Side-chain changes in a nanobody modelled against lipoprotein LpqN

The starting design is a nanobody of 115 residues that lies against its target, lipoprotein LpqN from Intrasporangiaceae, using CDR1, CDR3 and one face of its framework. All structures and effects on binding described here are computed, not measured, and each outcome reflects how a modelled interface scored.

Target sequence, which may be one domain of the protein: MSTLSYPSDRFPAPPAVSIDVPDTWEAVSAPAVALAAKQIEVNADFTPNVIIRLGTRPENDQPADALMELRGSVDQRPQAEVGEIRAVQIGEQEFHRVDVSWLDPQFGTIRQIHAFASLPREDALQDFVHVTGSCGGAGVDADVPVVEQVIASTRITR

Starting nanobody: QVQLVESGGGLVQAGGSLRLSCAASGFTVSNYNMYWYRQAPGKEREWVAAISSDEGETEYADSVKGRFTISRDNAKNTVYLQMNSLKPEDTAVYYCYVYRKKSYWGQGTQVTVSA

Structure prediction before any mutation:
Amino acid sequence: MSTLSYPSDRFPAPPAVSIDVPDTWEAVSAPAVALAAKQIEVNADFTPNVIIRLGTRPENDQPADALMELRGSVDQRPQAEVGEIRAVQIGEQEFHRVDVSWLDPQFGTIRQIHAFASLPREDALQDFVHVTGSCGGAGVDADVPVVEQVIASTRITR
Amino acid sequence: QVQLVESGGGLVQAGGSLRLSCAASGFTVSNYNMYWYRQAPGKEREWVAAISSDEGETEYADSVKGRFTISRDNAKNTVYLQMNSLKPEDTAVYYCYVYRKKSYWGQGTQVTVSA
């Protein structure tokens, strides 16, 4: 009989992730995300936020393919606009990014930034980091730069 | 050892055509989705085209759809980008890309489209 443990060298912990948020934002707990933050002071409109999801994928899954699947989903929404998929550096980490927007019946214009990174593992898997920043409503154009700055502060460590 | 070597770039007048090649070594191109990206001066690398590993399905960025065609020759382990109806806005360094345990980028080939 032998013991298997998590975390361990064989079953490593997920990557550690960090973001810097404005003093006007607060941490939020939500299911299925590793980390989330939202603006504290809310008007009667959309609340800007950033979430980070962590997980694993097969080792050779392409980071751009995750964003292409996202494009397909967003194309179904009213007045959808899907930006260019780009390779970007956030800190020392390569991400693939796409910006999307659509018209929401409740909040008006919604804009999201999706940034996806793949990280190697020694087994037949990759770890992924998926950062999503969301803005909407009347303040959307003013909120996008703030959300971009939060996303740009993302740090990943192992 | 994975290597990607792009070639076929050059100077061409608007409305002209070029064909880029990406010679791959260290892996079999038909087993992976393969991509072309490009980078104009002062901009980030943007995705241009993809060809899937399975049935060779292709996808294109909206800015090049109908003008560019990605293809591959499995016997030569090479991916191509046929660029037609070139515009000055297509001026960029073009990169071949694959993710195989990590990202691999070729060194790039310059395409310059004059008015």

Residues are numbered sequentially along each chain, without an antibody numbering scheme. In the binder's framework, R45 and W47 pair backbone to backbone with target strand residues A87 and I85. Binder E44 forms a salt bridge with target R86, and binder Y37 hydrogen bonds to target H96. In CDR1, Y32 rests on target N60, while N33 and Y35 hydrogen bond to D65 on a target helix. In CDR3, Y99 and K101 lie along the target's stretch from E59 to P63. Binder S103 and W105 both hydrogen bond to target E94. This design is the first template, and a variant replaces the template only by scoring above it.

The first variant, Y97H with R100Q, scores far below the template. Both CDR3 residues made only glancing contact, Y97 near target Q62, P63, E94 and H96, and R100 near target N60. The variant cannot be placed reliably on the target, a loss that such light contacts do not explain.

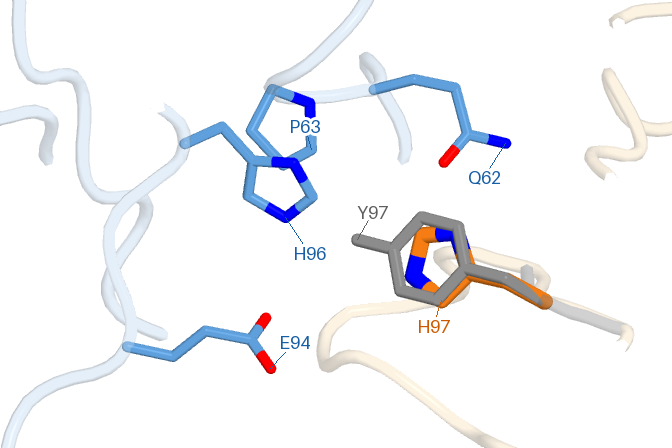
Y97H laid onto the template's pose near target P63, E94 and H96, with the old side chain gray, the new one orange and target residues blue. Dashes in these pictures mark polar contacts in a single prediction; the text follows the consensus of the predictions, so the two can differ.

Y32T with Y35F gives a better predicted binder and becomes the template. Binder position 32 trades packing against target N60 for a hydrogen bond to target Q62. Position 35 loses its hydroxyl and its hydrogen bond to target D65, but the ring now covers target A64 and D65 as well as Q62 and M68. Broader packing on the helix may repay the lost bond, though either change could supply the gain.

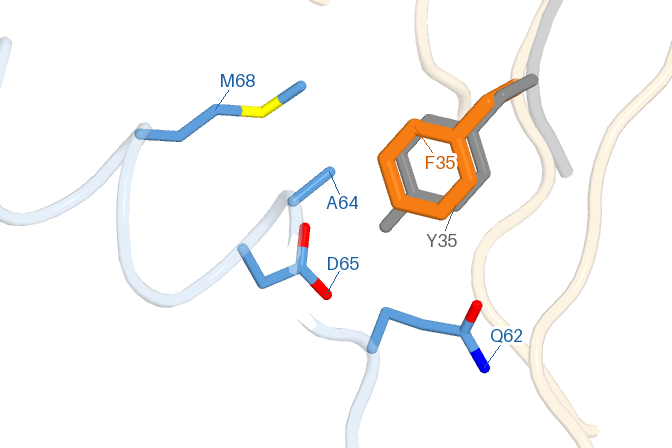
Y35F beside target Q62, A64, D65 and M68.

With N33D, F35I and S103D, predicted binding is greatly reduced, and no dependable pose emerges. Binder N33 and S103 were hydrogen bonded to target D65 and E94, so each new aspartate would face another carboxylate. Repulsion is a plausible cause, perhaps compounded by losing the flat ring at binder position 35.

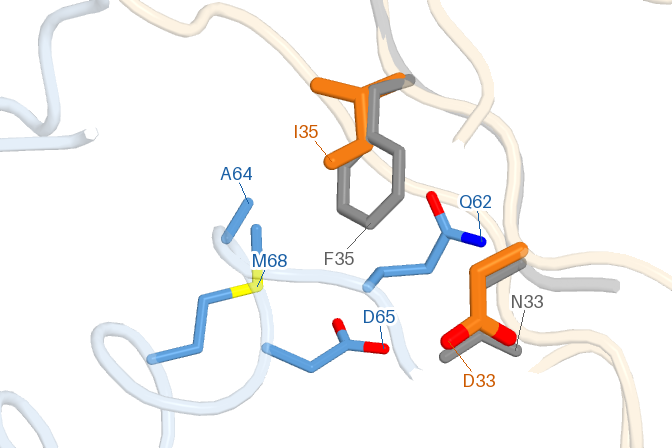
F35I and N33D laid onto the template's pose near target Q62, D65 and M68.

The pair F35W and K101R scores far below the template. Binder F35 lay against the target helix, and K101 made a salt bridge with target E59 and a backbone hydrogen bond to target N60. Both replacements are chemically similar but larger. With the variant's position uncertain, neither can be singled out.

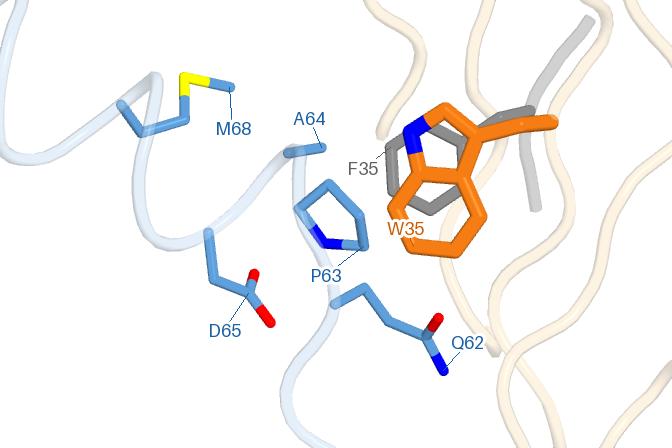
F35W beside target Q62, P63, A64, D65 and M68.

Combining F35W, Y99W and K101R also makes a much poorer predicted binder. Here binder W35 packs only against target Q62 and A64, W99 lacks the tyrosine's contact with target P63, and R101 keeps the salt bridge but loses the backbone bond to target N60. Binder T32 loses its hydrogen bond, E44 its salt bridge and W105 its packing against target E94, suggesting that the whole nanobody has shifted.

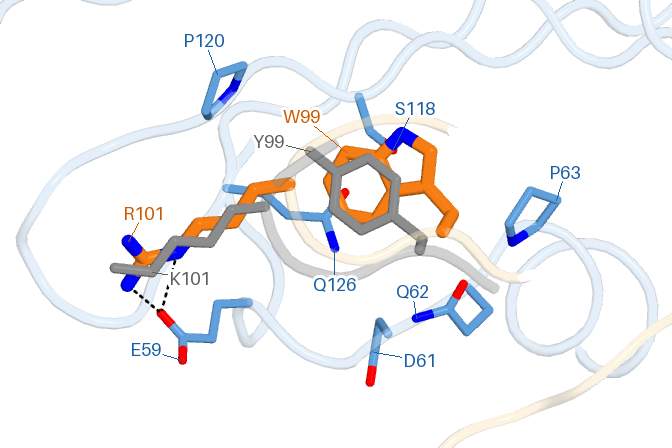
Y99W and K101R among target E59, Q62, P63 and S118.

V98L with Y99W improves predicted binding, and both changes are carried forward. Binder L98, like the valine, only grazes target Q62. W99 keeps the backbone hydrogen bond to target Q62 and the packing against P63 and S118, and extends to target L119, P120 and Q126. Binder K101 exchanges its bond to target N60 for one to the backbone of target R121, while binder Y97 settles against target P63 and binder W47 against target R71. The larger indole's reach is the likeliest source of the gain, although it is not tested alone.

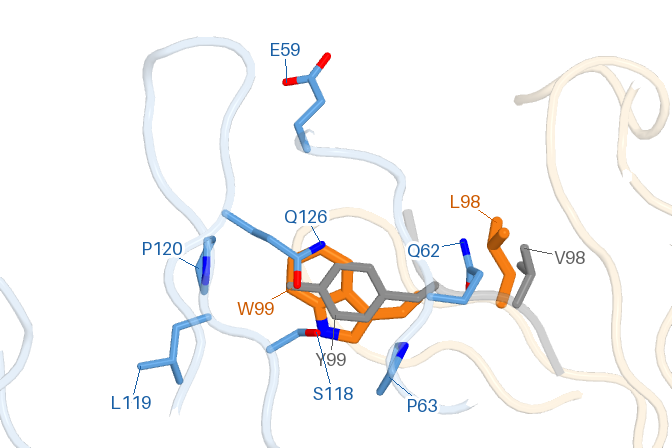
Y99W and V98L with target Q62, P63, S118, L119, P120 and Q126.

A variant carrying Y97H and K101I scores far below this new template and has no trustworthy pose. Binder Y97 was packed against target P63 and hydrogen bonded to target H96, contacts a shorter histidine may not reach. Isoleucine at binder position 101 has no amino group to offer target E59 or the backbone of R121.

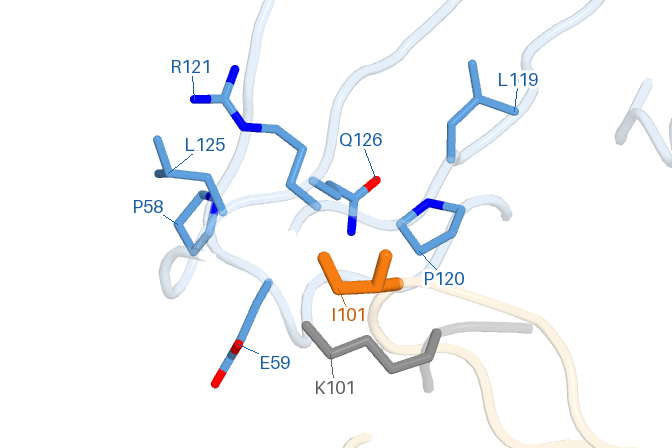
K101I laid onto the template's pose near target E59, P120 and R121.

N33D with the reversion W99Y sharply reduces predicted binding. Binder D33 sits close to the like charge of target D65, where asparagine made a hydrogen bond. Binder Y99 gives up target L119, P120 and Q126, and the bonds from binder Y97 to target H96 and from binder K101 to target R121 disappear. Both changes plausibly contribute.

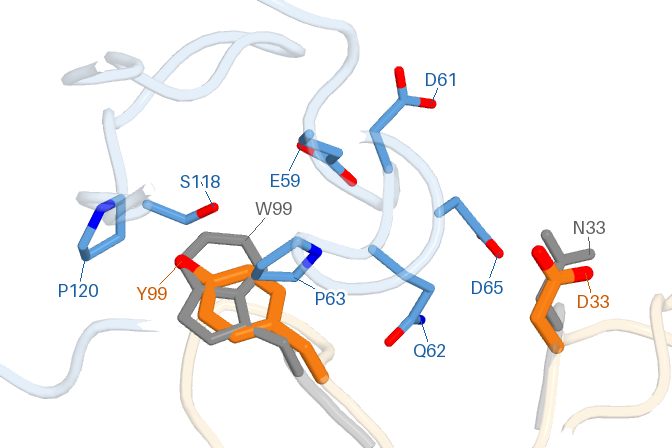
W99Y and N33D beside target Q62, P63, D65, S118 and P120.

K101M together with S103R yields a much poorer predicted binder, whose placement is unresolved. Methionine is about as long as lysine but lacks the charge that paired with target E59. Arginine might in principle pair with target E94, but it may be too long for a site where serine already reaches that residue.

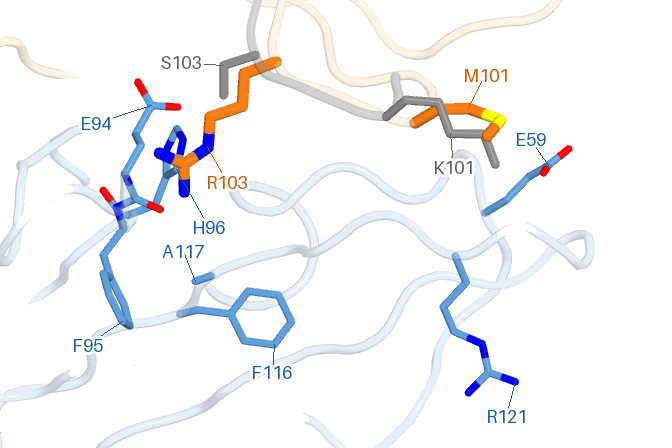
K101M and S103R laid onto the template's pose near target E59, E94 and R121.

The combination of S52N, L98V and W99L scores far below the template, again without a reliable pose. Binder S52, in CDR2, had no consistent contact, and L98 had very little. Suspicion therefore falls on W99L, since leucine is unlikely to span the target surface from P63 to P120 and Q126 as the indole does.

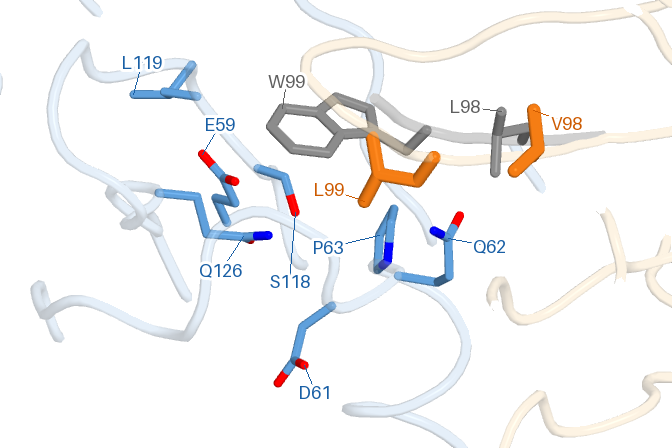
W99L and L98V laid onto the template's pose near target Q62, P63, S118 and Q126.

Predicted binding is greatly reduced by N33R with K101V, and the complex cannot be modelled with confidence. A positive residue near target D65 looks attractive, but arginine is much longer than the asparagine that bonded there. Valine meanwhile removes the charge facing target E59, a defect shared with the isoleucine and methionine variants.

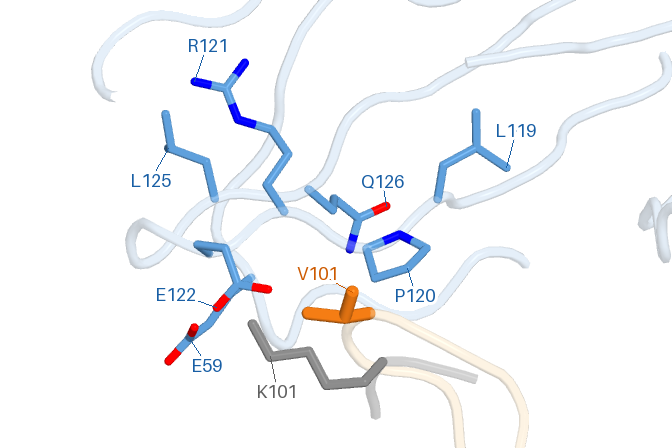
K101V laid onto the template's pose near target E59, P120 and R121.

F35M, A50V and R100H make a poorer predicted binder, though the drop is less severe. Binder F35 and A50 both touched target M68, and neither replacement does: M35 lies against target Q62, P63 and A64, and V50 against A64. Binder H100 stays peripheral. New contacts from binder N31 and T32 to target N60 apparently fail to offset thinner packing on the helix, where binder W47 also loses target R71 and binder W99 loses target P63.

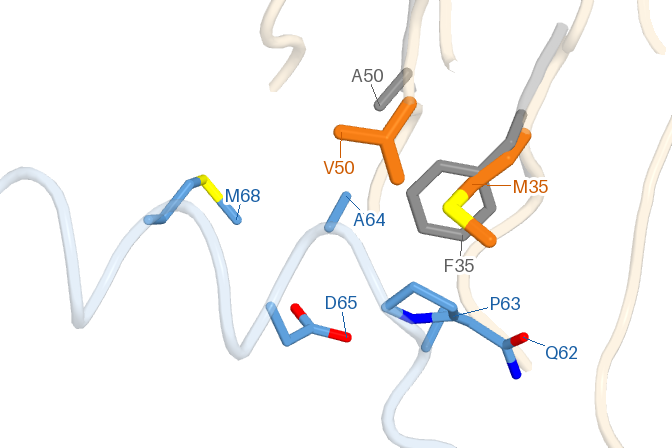
F35M and A50V beside target Q62, P63, A64 and M68.

With T32L, R100D and S103P, the variant scores far below the template. Binder L32 loses the hydrogen bond to target Q62, and D100 makes no lasting contact. Binder P103 touches target E94 but cannot donate a hydrogen bond to it, although binder Y97 gains one. Packing against target P63, M68 and R71 also thins, possibly because proline constrains the end of CDR3 and alters how the nanobody sits.

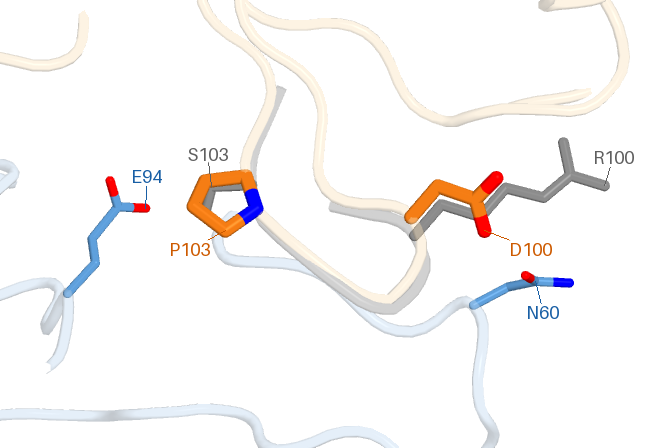
S103P and R100D with target N60 and E94.

T32Y, F35W and S103T together score above the template and replace it. The restored binder Y32 both packs against target N60 and hydrogen bonds to it. Binder W35 covers target Q62, A64, D65, M68 and I85 and hydrogen bonds to D65, as an indole can through its broad face and ring NH. Binder T103 keeps the bond to target E94 and adds packing. Binder W47 and D62 gain hydrogen bonds to target E84, while contacts from binder W47, A50 and Y97 to target R71, M68 and H96 are lost or reduced.

The credit cannot be divided among these changes. F35W did appear earlier in variants that scored far below their template, but both also carried K101R. Either the arginine was responsible there, or the tryptophan needs its present neighbours.

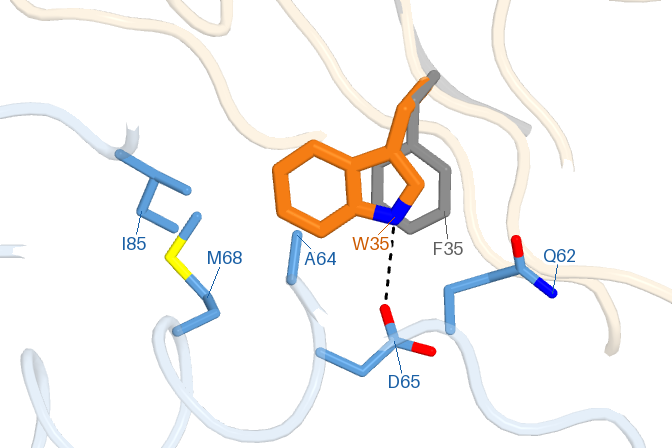
F35W beside target Q62, A64, D65, M68 and I85.

Y32F with T103N leaves predicted binding essentially unchanged, so the template stays. Binder F32 still rests on target N60 without the hydrogen bond, and N103 both bonds to and packs against target E94. That glutamate gains packing from binder W105 and loses its bond from binder Y97. The hydroxyl of binder Y32 seems dispensable, at least in this pairing.

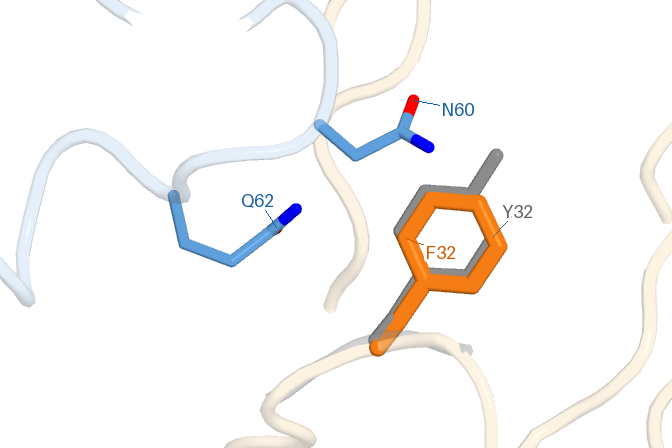
Y32F beside target N60 and Q62.

L98Y with T103S reduces predicted binding. The larger binder Y98 still only brushes target Q62, while S103 keeps the hydrogen bond to target E94 but loses the packing. Binder R100 gains a salt bridge with target E59, and binder Y32 loses its bond to target N60. The result fits a benefit from threonine's methyl group, though the tyrosine may carry its own cost.

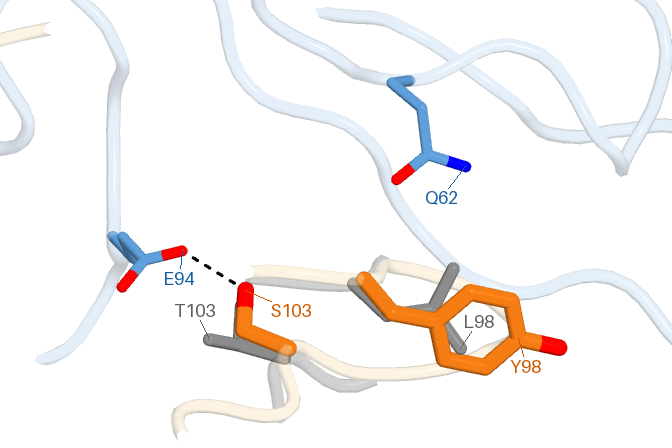
T103S and L98Y with target Q62 and E94.

Y32T with Y97H is a much poorer predicted binder, with no settled pose. The changes remove binder rings that engaged target N60 and target P63, H96 and E94, respectively. T32 served in earlier templates, whereas every variant containing H97 scores far below its template. This implicates the histidine, although it never appears alone.

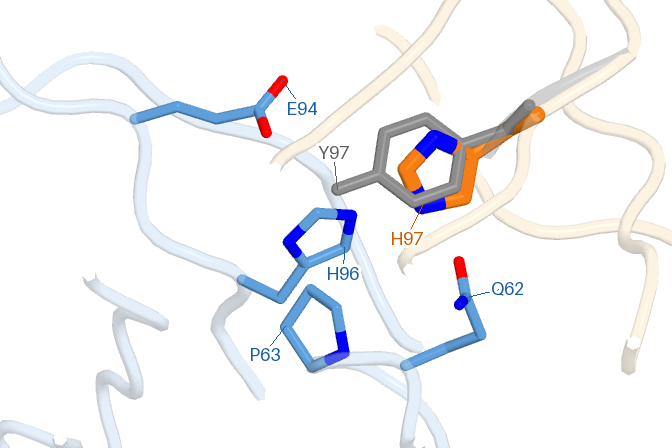
Y97H laid onto the template's pose near target Q62, P63, E94 and H96.

Y32V, L98F and T103R score far below the template and leave the pose uncertain. Valine cannot reproduce the tyrosine's hydrogen bond to target N60, and phenylalanine adds bulk where leucine scarcely met the target. Arginine at binder position 103 again accompanies a large loss, consistent with limited room beside target E94.

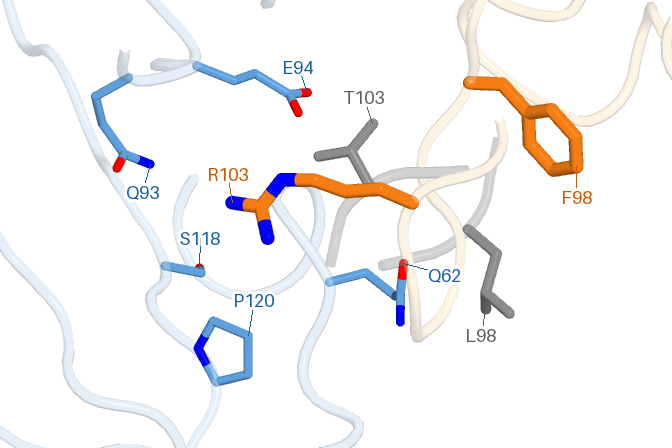
T103R and L98F beside target Q62, Q93, E94 and S118.

The best design overall is the template produced by T32Y, F35W and S103T. It differs from the start by Y35W, V98L, Y99W and S103T, and it is a far better predicted binder, with a confidently modelled interface.

Its sequence is: QVQLVESGGGLVQAGGSLRLSCAASGFTVSNYNMWWYRQAPGKEREWVAAISSDEGETEYADSVKGRFTISRDNAKNTVYLQMNSLKPEDTAVYYCYLWRKKTYWGQGTQVTVSA

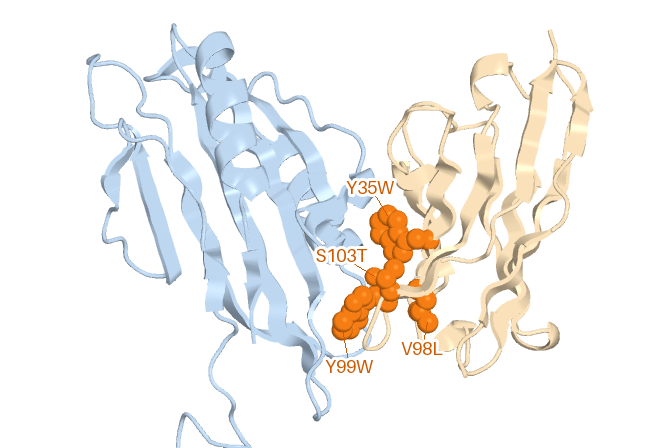
The whole final complex, with the target pale blue, the binder pale orange and side chains that differ from the start shown as orange spheres.

Against this target, the predictions favor large aromatic side chains at binder positions 35 and 99. W35 covers the target helix around A64, D65 and M68, and W99 reaches from target P63 to L119, P120 and Q126. They also favor keeping binder Y97 beside target P63 and H96. An aromatic ring at binder position 32 suits target N60, though threonine is tolerated in some settings, and leucine is retained at position 98 with little direct contact. Binder framework residues Y37, E44 to W47 and W105 hold the target from E84 to V88 and at E94 and H96, but alternatives there are untested.

The target's acidic residues are predicted to prefer well-matched partners: binder N33 for target D65, binder K101 for target E59, and a compact hydrogen-bonding residue such as threonine or asparagine at binder position 103 for target E94. The predictions argue against aspartate or arginine at binder positions 33 and 103, proline at 103, histidine at 97, nonaromatic residues at 35 and 99, and every tested replacement of K101. Because the changes come in combinations, each preference is an inference from the pattern across variants.